Tuning a minibinder against a Stenotrophomonas DUF3077 protein

A tryptophan on a loop marks one end of the binding site on this DUF3077 domain-containing protein from Stenotrophomonas. From there the site runs along helices whose leucines and methionines lie among charged side chains and a histidine. The binder has 63 residues and meets this surface with two helices. All structures and outcomes here come from comparing computed models, not from measurement.

Target sequence: MNAKHVPFPGSGHNDPANTEDAVPDSHGFIANLQRIGAGASSDGHPWPEPKLPIGRRIQLADADCALAGLRIVHEVMLAAERSRQHGGPEHDVGPRVMEGLMMACLELGTHAAERVRPR

Starting binder: SERRRARRELQRKLDEMIQLTARVVARKLETGGPEERRRYREFGESQFDLYRELSELIDRYFA

Folding the sequences together gives this model.
């Protein structure tokens, strides 16, 4: 039901007068996904070097996001192995899943290095 | 100083990844057969090479 077309909080480009705490869902999953999709780092903030060209800031933010993702994939691998060791074979995610996670780690690491490399 | 802080944060994430990769590999070396141990050893070596490259890039190009 579309009751009204009220702009989302922060619809102004620089909206510090509304403050970081004035927007109820500014820390929500969707808001952070939108910021990261627009080139923010994994913490939802733009790469903090404002003098860099915007494309370079996006590349460095991508490297930061890739490292954050790489950490999560490693943690999933540890959890999967713990589940196999302590929960027995019915909790084994299997070698296909583990190989996929290894491939994701290699791609994320490669991506991070390419994004840090100057252009 | 924002550049310096951003550089330190990226390096901190890299240092954490070095430790996590070592933990993943170590657990598989404890539990795997010869083929699985070989695969995870190769994985670890590839990840550590990437981390070394990233560290060199951070040192050289963020300075």
């Amino acid at each position: 039901m579309n009751a009204k077309h009220v702009p989302f909080p922060g619809s102004g480009h620089n909206d510090p007068a509304n403050t970081e705490d004035a927007v109820p869902d500014s820390h929500g999953f969707i808001a952070n996904l939108q910021r990261i999709g627009a080139g923010a780092s994994s913490d939802g903030h733009p790469w903090p070097e404002p003098k860099l060209p915007i494309g370079r800031r996006i590349q460095l933010a991508d490297a930061d996001c890739a490292l954050a993702g790489l950490r999560i994939v490693h943690e999933v691998m540890l959890a999967a192995e713990r589940s196999r060791q302590h929960g027995g074979p019915e909790h084994d995610v299997g070698p296909r899943v583990m190989e996929g996670l290894m491939m994701a780690c290699l791609e994320l690491g490669t991506h991070a290095a390419e994004r840090v490399r100057p252009r | 100083s924002e550049r310096r802080r951003a550089r330190r944060e990226l390096q901190r994430k890299l240092d954490e990844m070095i430790q996590l990769t070592a933990r993943v590999v170590a657990r598989k070396l404890e539990t795997g057969g010869p083929e699985e141990r070989r695969r995870y050893r190769e994985f670890g070596e590839s990840q550590f090479d990437l981390y070394r490259e990233l560290s060199e890039l951070i040192d050289r190009y963020f300075a």

Each mutant is made from the best design so far and compared with it.

What happens when F43Y adds a hydroxyl to a ring on the binder's second helix?

Result: The mutant is predicted to bind worse and is set aside. Binder Phe43 rests against the target's Met77, Met102 and Cys105. Tyrosine hydrogen-bonds to target His74 and reaches Leu106, but leaves Met77. The new bond may not repay the cost of placing a hydroxyl in greasy surroundings.

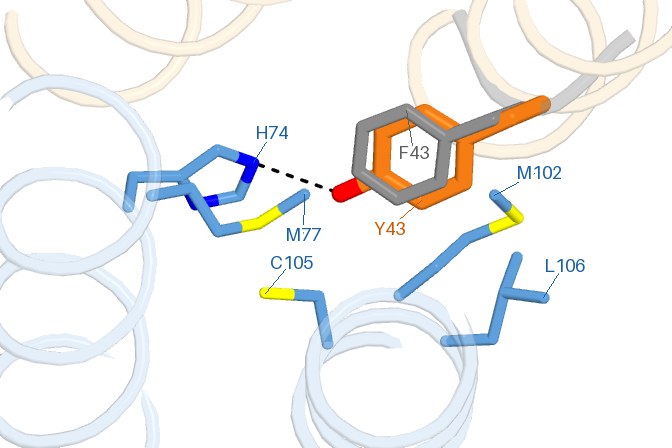
F43Y near target His74, Met77 and Met102, with the old side chain gray, the new one orange and target residues blue. In every panel, a dashed line is a polar contact in that particular model; some don't hold up in repeat predictions, and the text doesn't count them.

How does M17L, on the first helix, fare?

Result: Predicted affinity rises, and M17L is carried forward. Methionine touches the target's Leu70, Arg71 and His74, while leucine trades His74 for Leu67. A branched, less flexible side chain probably nests better against the target's pair of leucines.

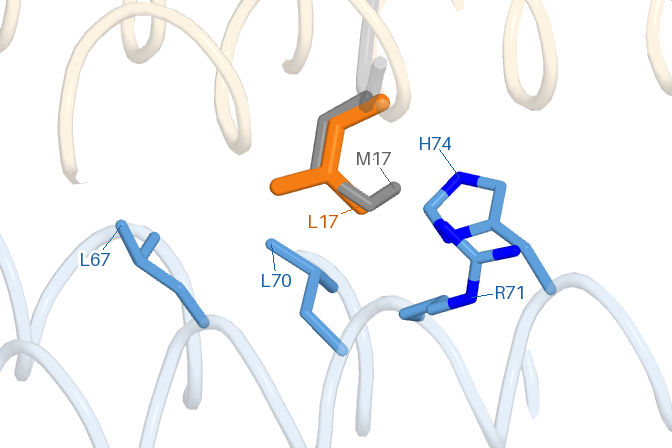
M17L beside target Leu67, Leu70, Arg71 and His74.

What does E2K/Y51E do, with one substitution on each helix?

Result: Predicted affinity falls sharply, so both are dropped. Binder Glu2 lies against target Pro48 and Pro50, whereas lysine only grazes Pro48. Binder Tyr51 covers target Leu70, and glutamate finds no steady partner. Replacing a ring with a charge beside a leucine is the likelier culprit, though neither change is tested alone.

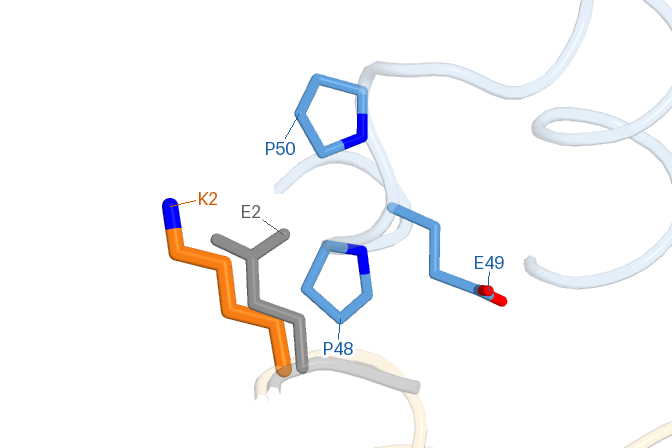
E2K beside target Pro48, Glu49 and Pro50.

Next comes L20Q/R39K. Does binding change?

Result: This mutant is predicted to bind far worse and is discarded. Glutamine at binder position 20 keeps leucine's contacts with target Arg71 and His74 and adds a hydrogen bond to the Arg71 backbone. Lysine at 39 preserves the salt bridge to target Glu99. Nearby, binder Glu16 loses its salt bridge to Arg71, but these modest changes do not readily explain so large a drop.

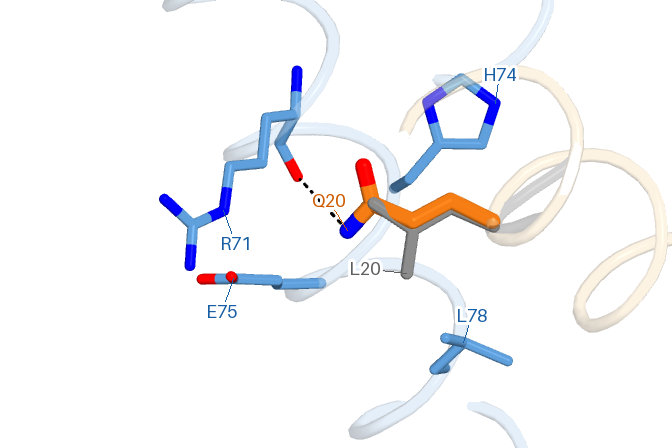
L20Q among target Arg71, His74, Glu75 and Leu78.

What follows from enlarging the ring at position 43 with F43W?

Result: The substitution is predicted to be advantageous and joins the best design so far. Tryptophan keeps the target's Met77, Met102 and Cys105, extends to Leu106 and hydrogen-bonds to the Met102 backbone. Unlike tyrosine, it gains a polar contact without giving up Met77, which may explain the difference.

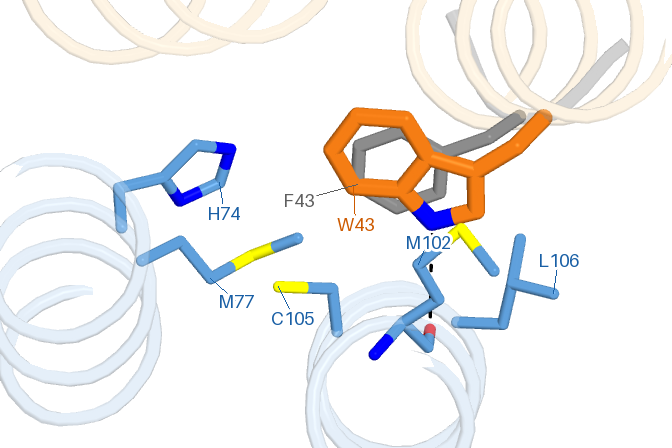
F43W with target Met77, Met102, Cys105 and Leu106.

And what of L20F, which puts a ring on the first helix?

Result: Predicted affinity decreases, and binder Leu20 stays. Phenylalanine retains target Arg71 and His74 and also reaches Glu75 and Leu78. More contact is not necessarily a better fit, and the rigid ring may sit awkwardly on this partly charged surface.

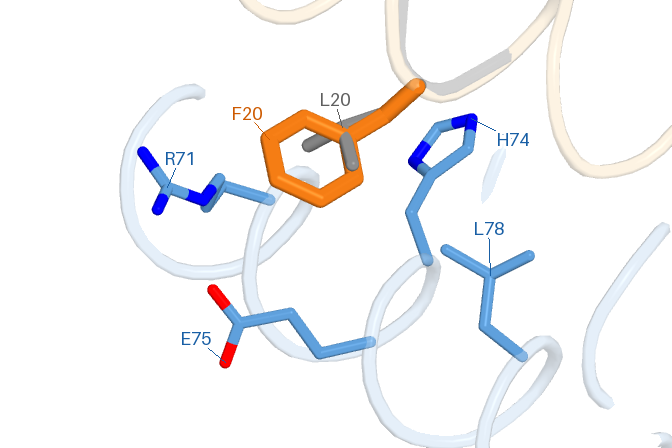
L20F against target Arg71, His74, Glu75 and Leu78.

How does the complex respond to L17Y?

Result: The substitution is predicted to be severely damaging and is rejected. Binder Leu17 fits against target Leu67, Leu70 and Arg71, but with tyrosine the binder cannot be placed with confidence. A spot that accepts methionine and leucine plausibly has no room for a hydroxyl-bearing ring, though no reliable structure confirms this.

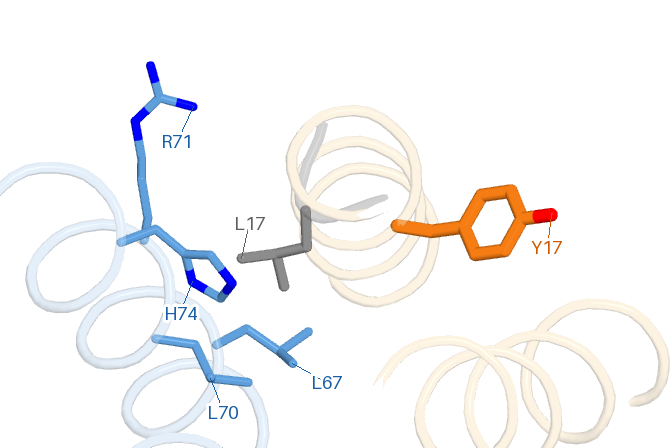
L17Y laid onto the earlier design's pose, with target Leu67, Leu70, Arg71 and His74.

Does shortening the acid near the binder's N-terminus with E2D matter?

Result: It is predicted to be tolerated, with no gain, so Glu2 remains. In the best design so far, this glutamate merely brushes target Pro48 and Pro50, while aspartate settles against Pro48 and Glu49. The position seems peripheral enough for either acid.

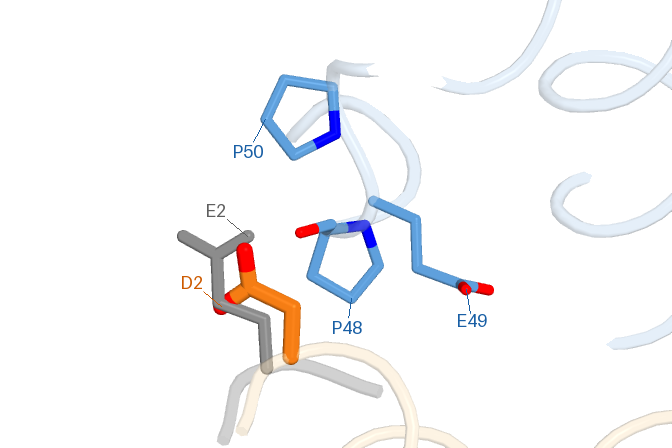
E2D near target Pro48, Glu49 and Pro50.

What is the effect of Y40Q on the second helix?

Result: Predicted affinity falls steeply, and the mutant is abandoned. Binder Tyr40 leans on target Met102, whereas glutamine makes only a glancing contact with Glu107. The whole binder shifts, and its Arg39 also leaves Met102. A nonpolar surface at position 40 may help hold this end in place.

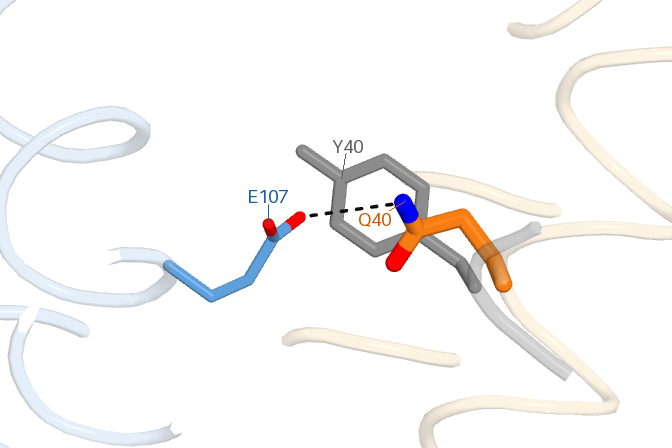
Y40Q near target Glu107, with the old binder laid onto the new pose.

How does the pair E9R/F62Y perform?

Result: The mutant is predicted to bind better, and both substitutions are kept. Binder Glu9 has no steady partner, but arginine forms salt bridges with target Asp43 and Asp64, hydrogen-bonds to Ser41 and lies against Trp47 and Pro48. At binder position 62, phenylalanine's contact with Trp47 gives way to tyrosine's hydrogen bond with target Glu49. Removing an acid from an acidic neighborhood makes sense, but the gain belongs to the pair.

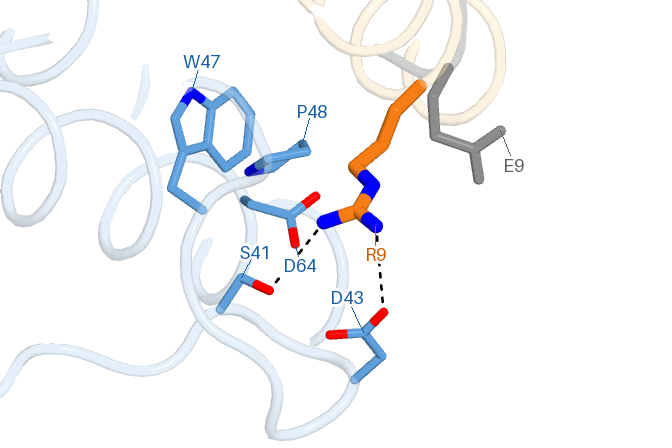
E9R among target Ser41, Asp43, Trp47, Pro48 and Asp64.

What happens with L54I/Y62E, both on the second helix?

Result: Predicted affinity is essentially unchanged, and neither is adopted. Isoleucine at binder position 54 keeps target Ala112 and Ala113 but loses Leu67 and Val116, while glutamate at 62 lets go of target Glu49. Binder Leu14 and Leu57 pick up Leu67 and Val116, respectively, perhaps compensating. The hydrogen bond from Tyr62 looks dispensable here.

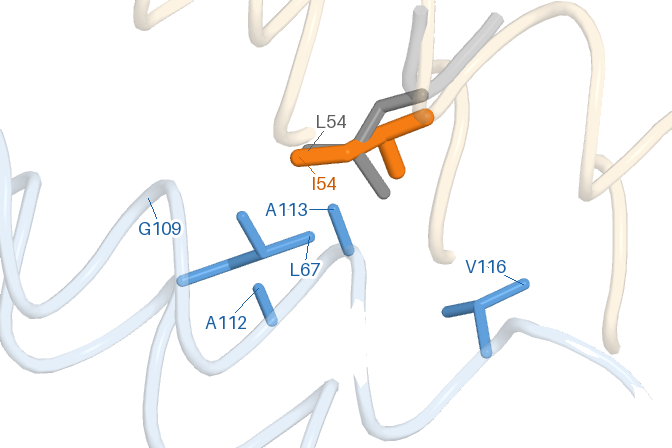
L54I beside target Leu67, Ala112, Ala113 and Val116.

What does A6K, a long basic side chain in place of a small one, do?

Result: Predicted affinity decreases greatly, so binder Ala6 stays. Alanine tucks against target Trp47 and Glu49, while lysine holds no lasting contact. The binder moves, and its Arg9 loses its bonds to target Ser41 and Asp43. The loop probably approaches too closely to admit lysine, despite the acids nearby.

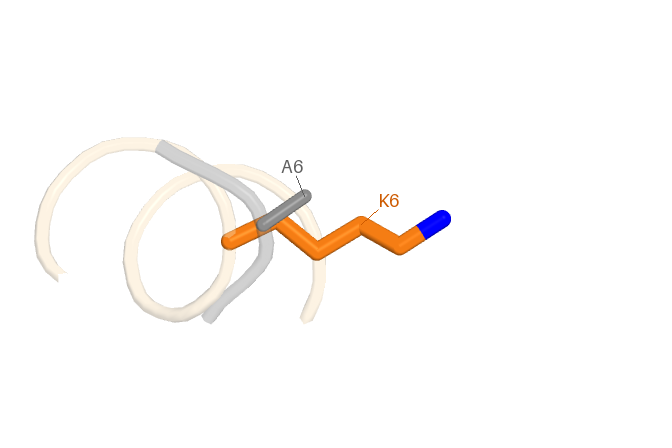
A6K with the old binder laid onto the new pose, where no target residue is close enough to be drawn.

How does W43F/Q47N, which shrinks neighboring side chains, turn out?

Result: The pair is predicted to be damaging and is not kept. Phenylalanine gives up tryptophan's contact with target Leu106 and its bond to the Met102 backbone. Binder Gln47 touches Cys105 and Leu106 and hydrogen-bonds to the Leu106 backbone, whereas asparagine only skims His74 and Cys105. Loosening both grips at once may account for the loss.

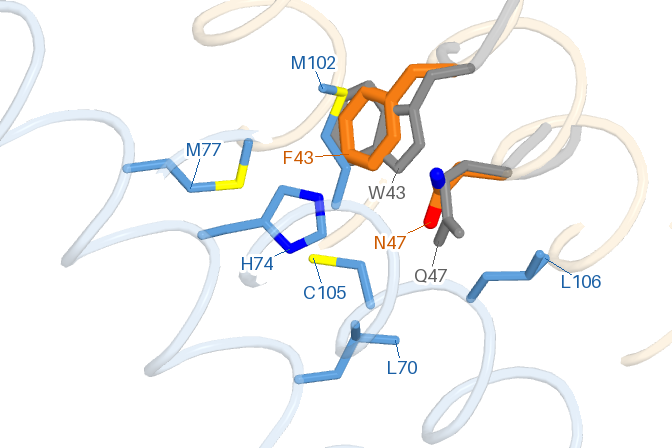
W43F/Q47N with target His74, Met77, Met102, Cys105 and Leu106.

What if the same reversion has a different partner, as in W43F/E53D?

Result: Predicted affinity holds about level, and the best design so far stands. Phenylalanine loses the same contacts, and aspartate at binder position 53 drops glutamate's salt bridge to target Arg117. Meanwhile, binder Tyr61 gains a hydrogen bond to target Arg56, and binder Leu57 reaches Val116. These may offset the losses, so tryptophan's advantage appears to depend on context.

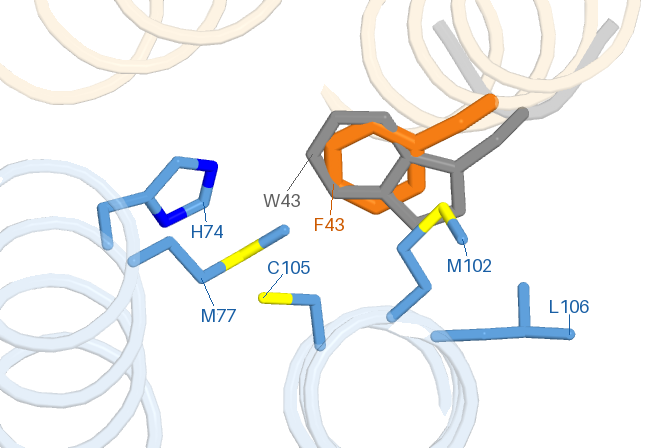
W43F with target Met77, Met102, Cys105 and Leu106.

How does L20S/R27E affect the first helix?

Result: The pair is predicted to be tolerated, but is not carried forward. Serine at binder position 20 leaves target Arg71 and hydrogen-bonds to His74. Glutamate at 27 keeps arginine's hydrogen bond to target Gln85 and touches Leu78 instead of Glu81. Position 20 therefore need not be hydrophobic, at least in this pairing, and polarity alone is unlikely to explain the L20Q/R39K outcome.

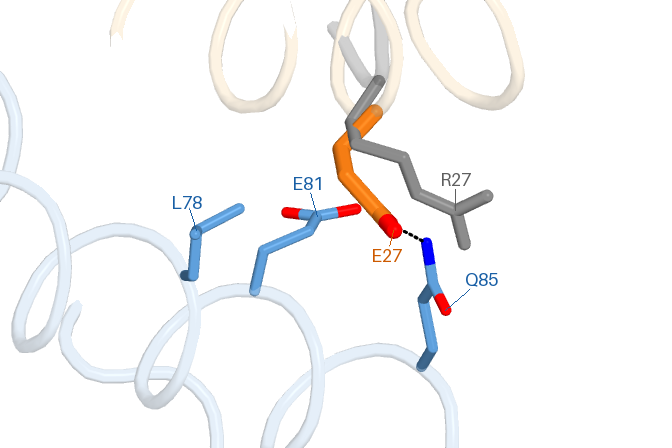
R27E near target Leu78, Glu81 and Gln85.

What does removing a positive charge with R9L do?

Result: The mutant is predicted to bind about as well, and binder Arg9 is retained. Leucine loses the salt bridges and the bond to target Ser41, yet still touches target Trp47 and Asp64. Those attractive polar contacts seem optional. Any earlier benefit at this position may come from removing glutamate or covering Trp47.

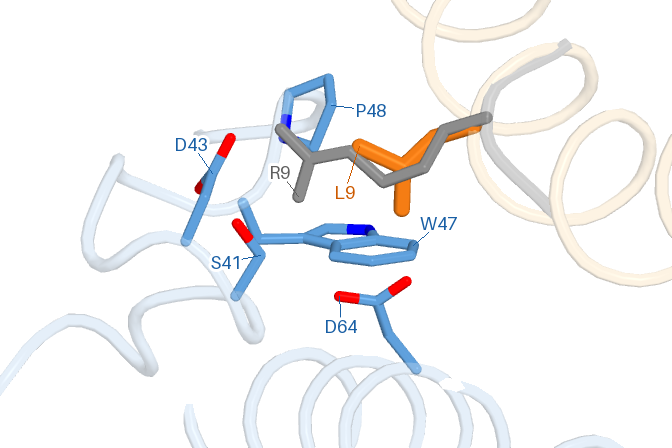
R9L among target Ser41, Asp43, Trp47, Pro48 and Asp64.

Where does Q47S/L57E leave the design?

Result: Predicted affinity hardly moves, and the design stays as it is. Serine at binder position 47 loses the backbone hydrogen bond and only brushes target Leu106. Glutamate at 57 exchanges leucine's packing against target Ala113 and Arg117 for a salt bridge with Arg117. The changes may cancel, or each may matter little while binder Trp43 is present.

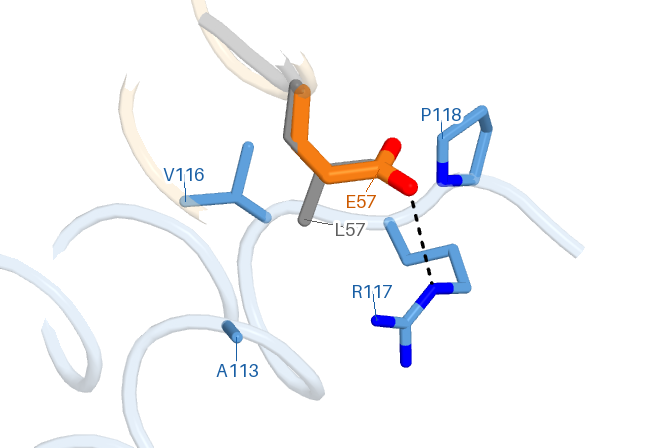
L57E beside target Ala113, Val116 and Arg117.

What is the outcome of E16D/Y40M?

Result: Both together are predicted to be tolerated, without displacing the best design so far. Aspartate at binder position 16 keeps the salt bridge to target Arg71, and methionine at 40 keeps tyrosine's contact with target Met102. Set beside Y40Q, this suggests that position 40 needs nonpolar character more than a ring.

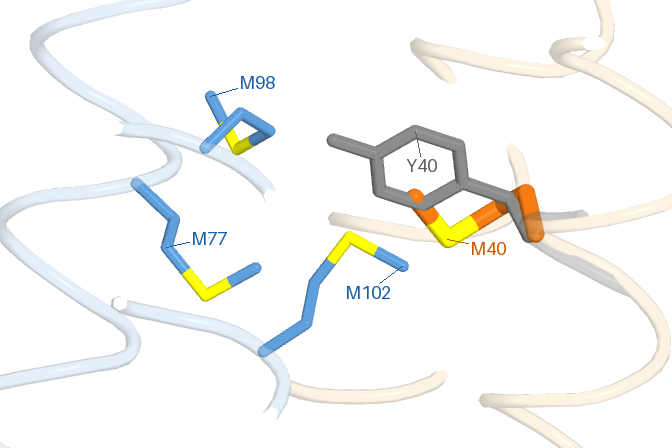
Y40M near target Met77, Met98 and Met102.

The best design overall carries E9R/M17L/F43W/F62Y. It has a confidently modelled interface and is predicted to bind far better than the starting binder.

Final binder: SERRRARRRLQRKLDELIQLTARVVARKLETGGPEERRRYREWGESQFDLYRELSELIDRYYA

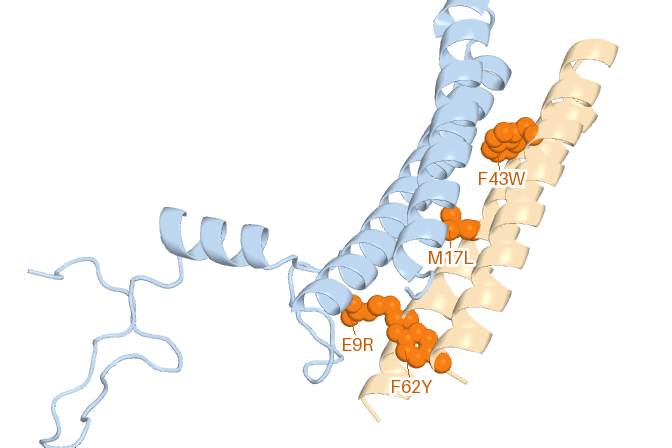
The final complex, with the target pale blue, the binder pale orange and the side chains that differ from the start as orange spheres.

The predictions favor well-fitted nonpolar contacts along the target's helices. Binder position 17 does best with leucine against target Leu67 and Leu70. Position 43 favors tryptophan over the patch formed by target Met77, Met102, Cys105 and Leu106, although phenylalanine can serve in some settings. Position 40 wants a largely nonpolar side chain, such as tyrosine or methionine, against Met102. At the target's Trp47 loop, binder position 6 should stay small, while position 9 accepts arginine or leucine. Tyrosine at 51, which hydrogen-bonds to target His74 in the final model, is probably worth keeping.

The models are more forgiving toward the edges, where the salt bridges from binder positions 9 and 53 and the hydrogen bond from 62 can be lost in the mutants tried. They argue against tyrosine at 17 or 43, phenylalanine at 20, lysine at 6 and glutamine at 40, and against the combinations E2K/Y51E, L20Q/R39K and W43F/Q47N. For predicted affinity on this target, the fit of a side chain appears to matter more than an added polar bond.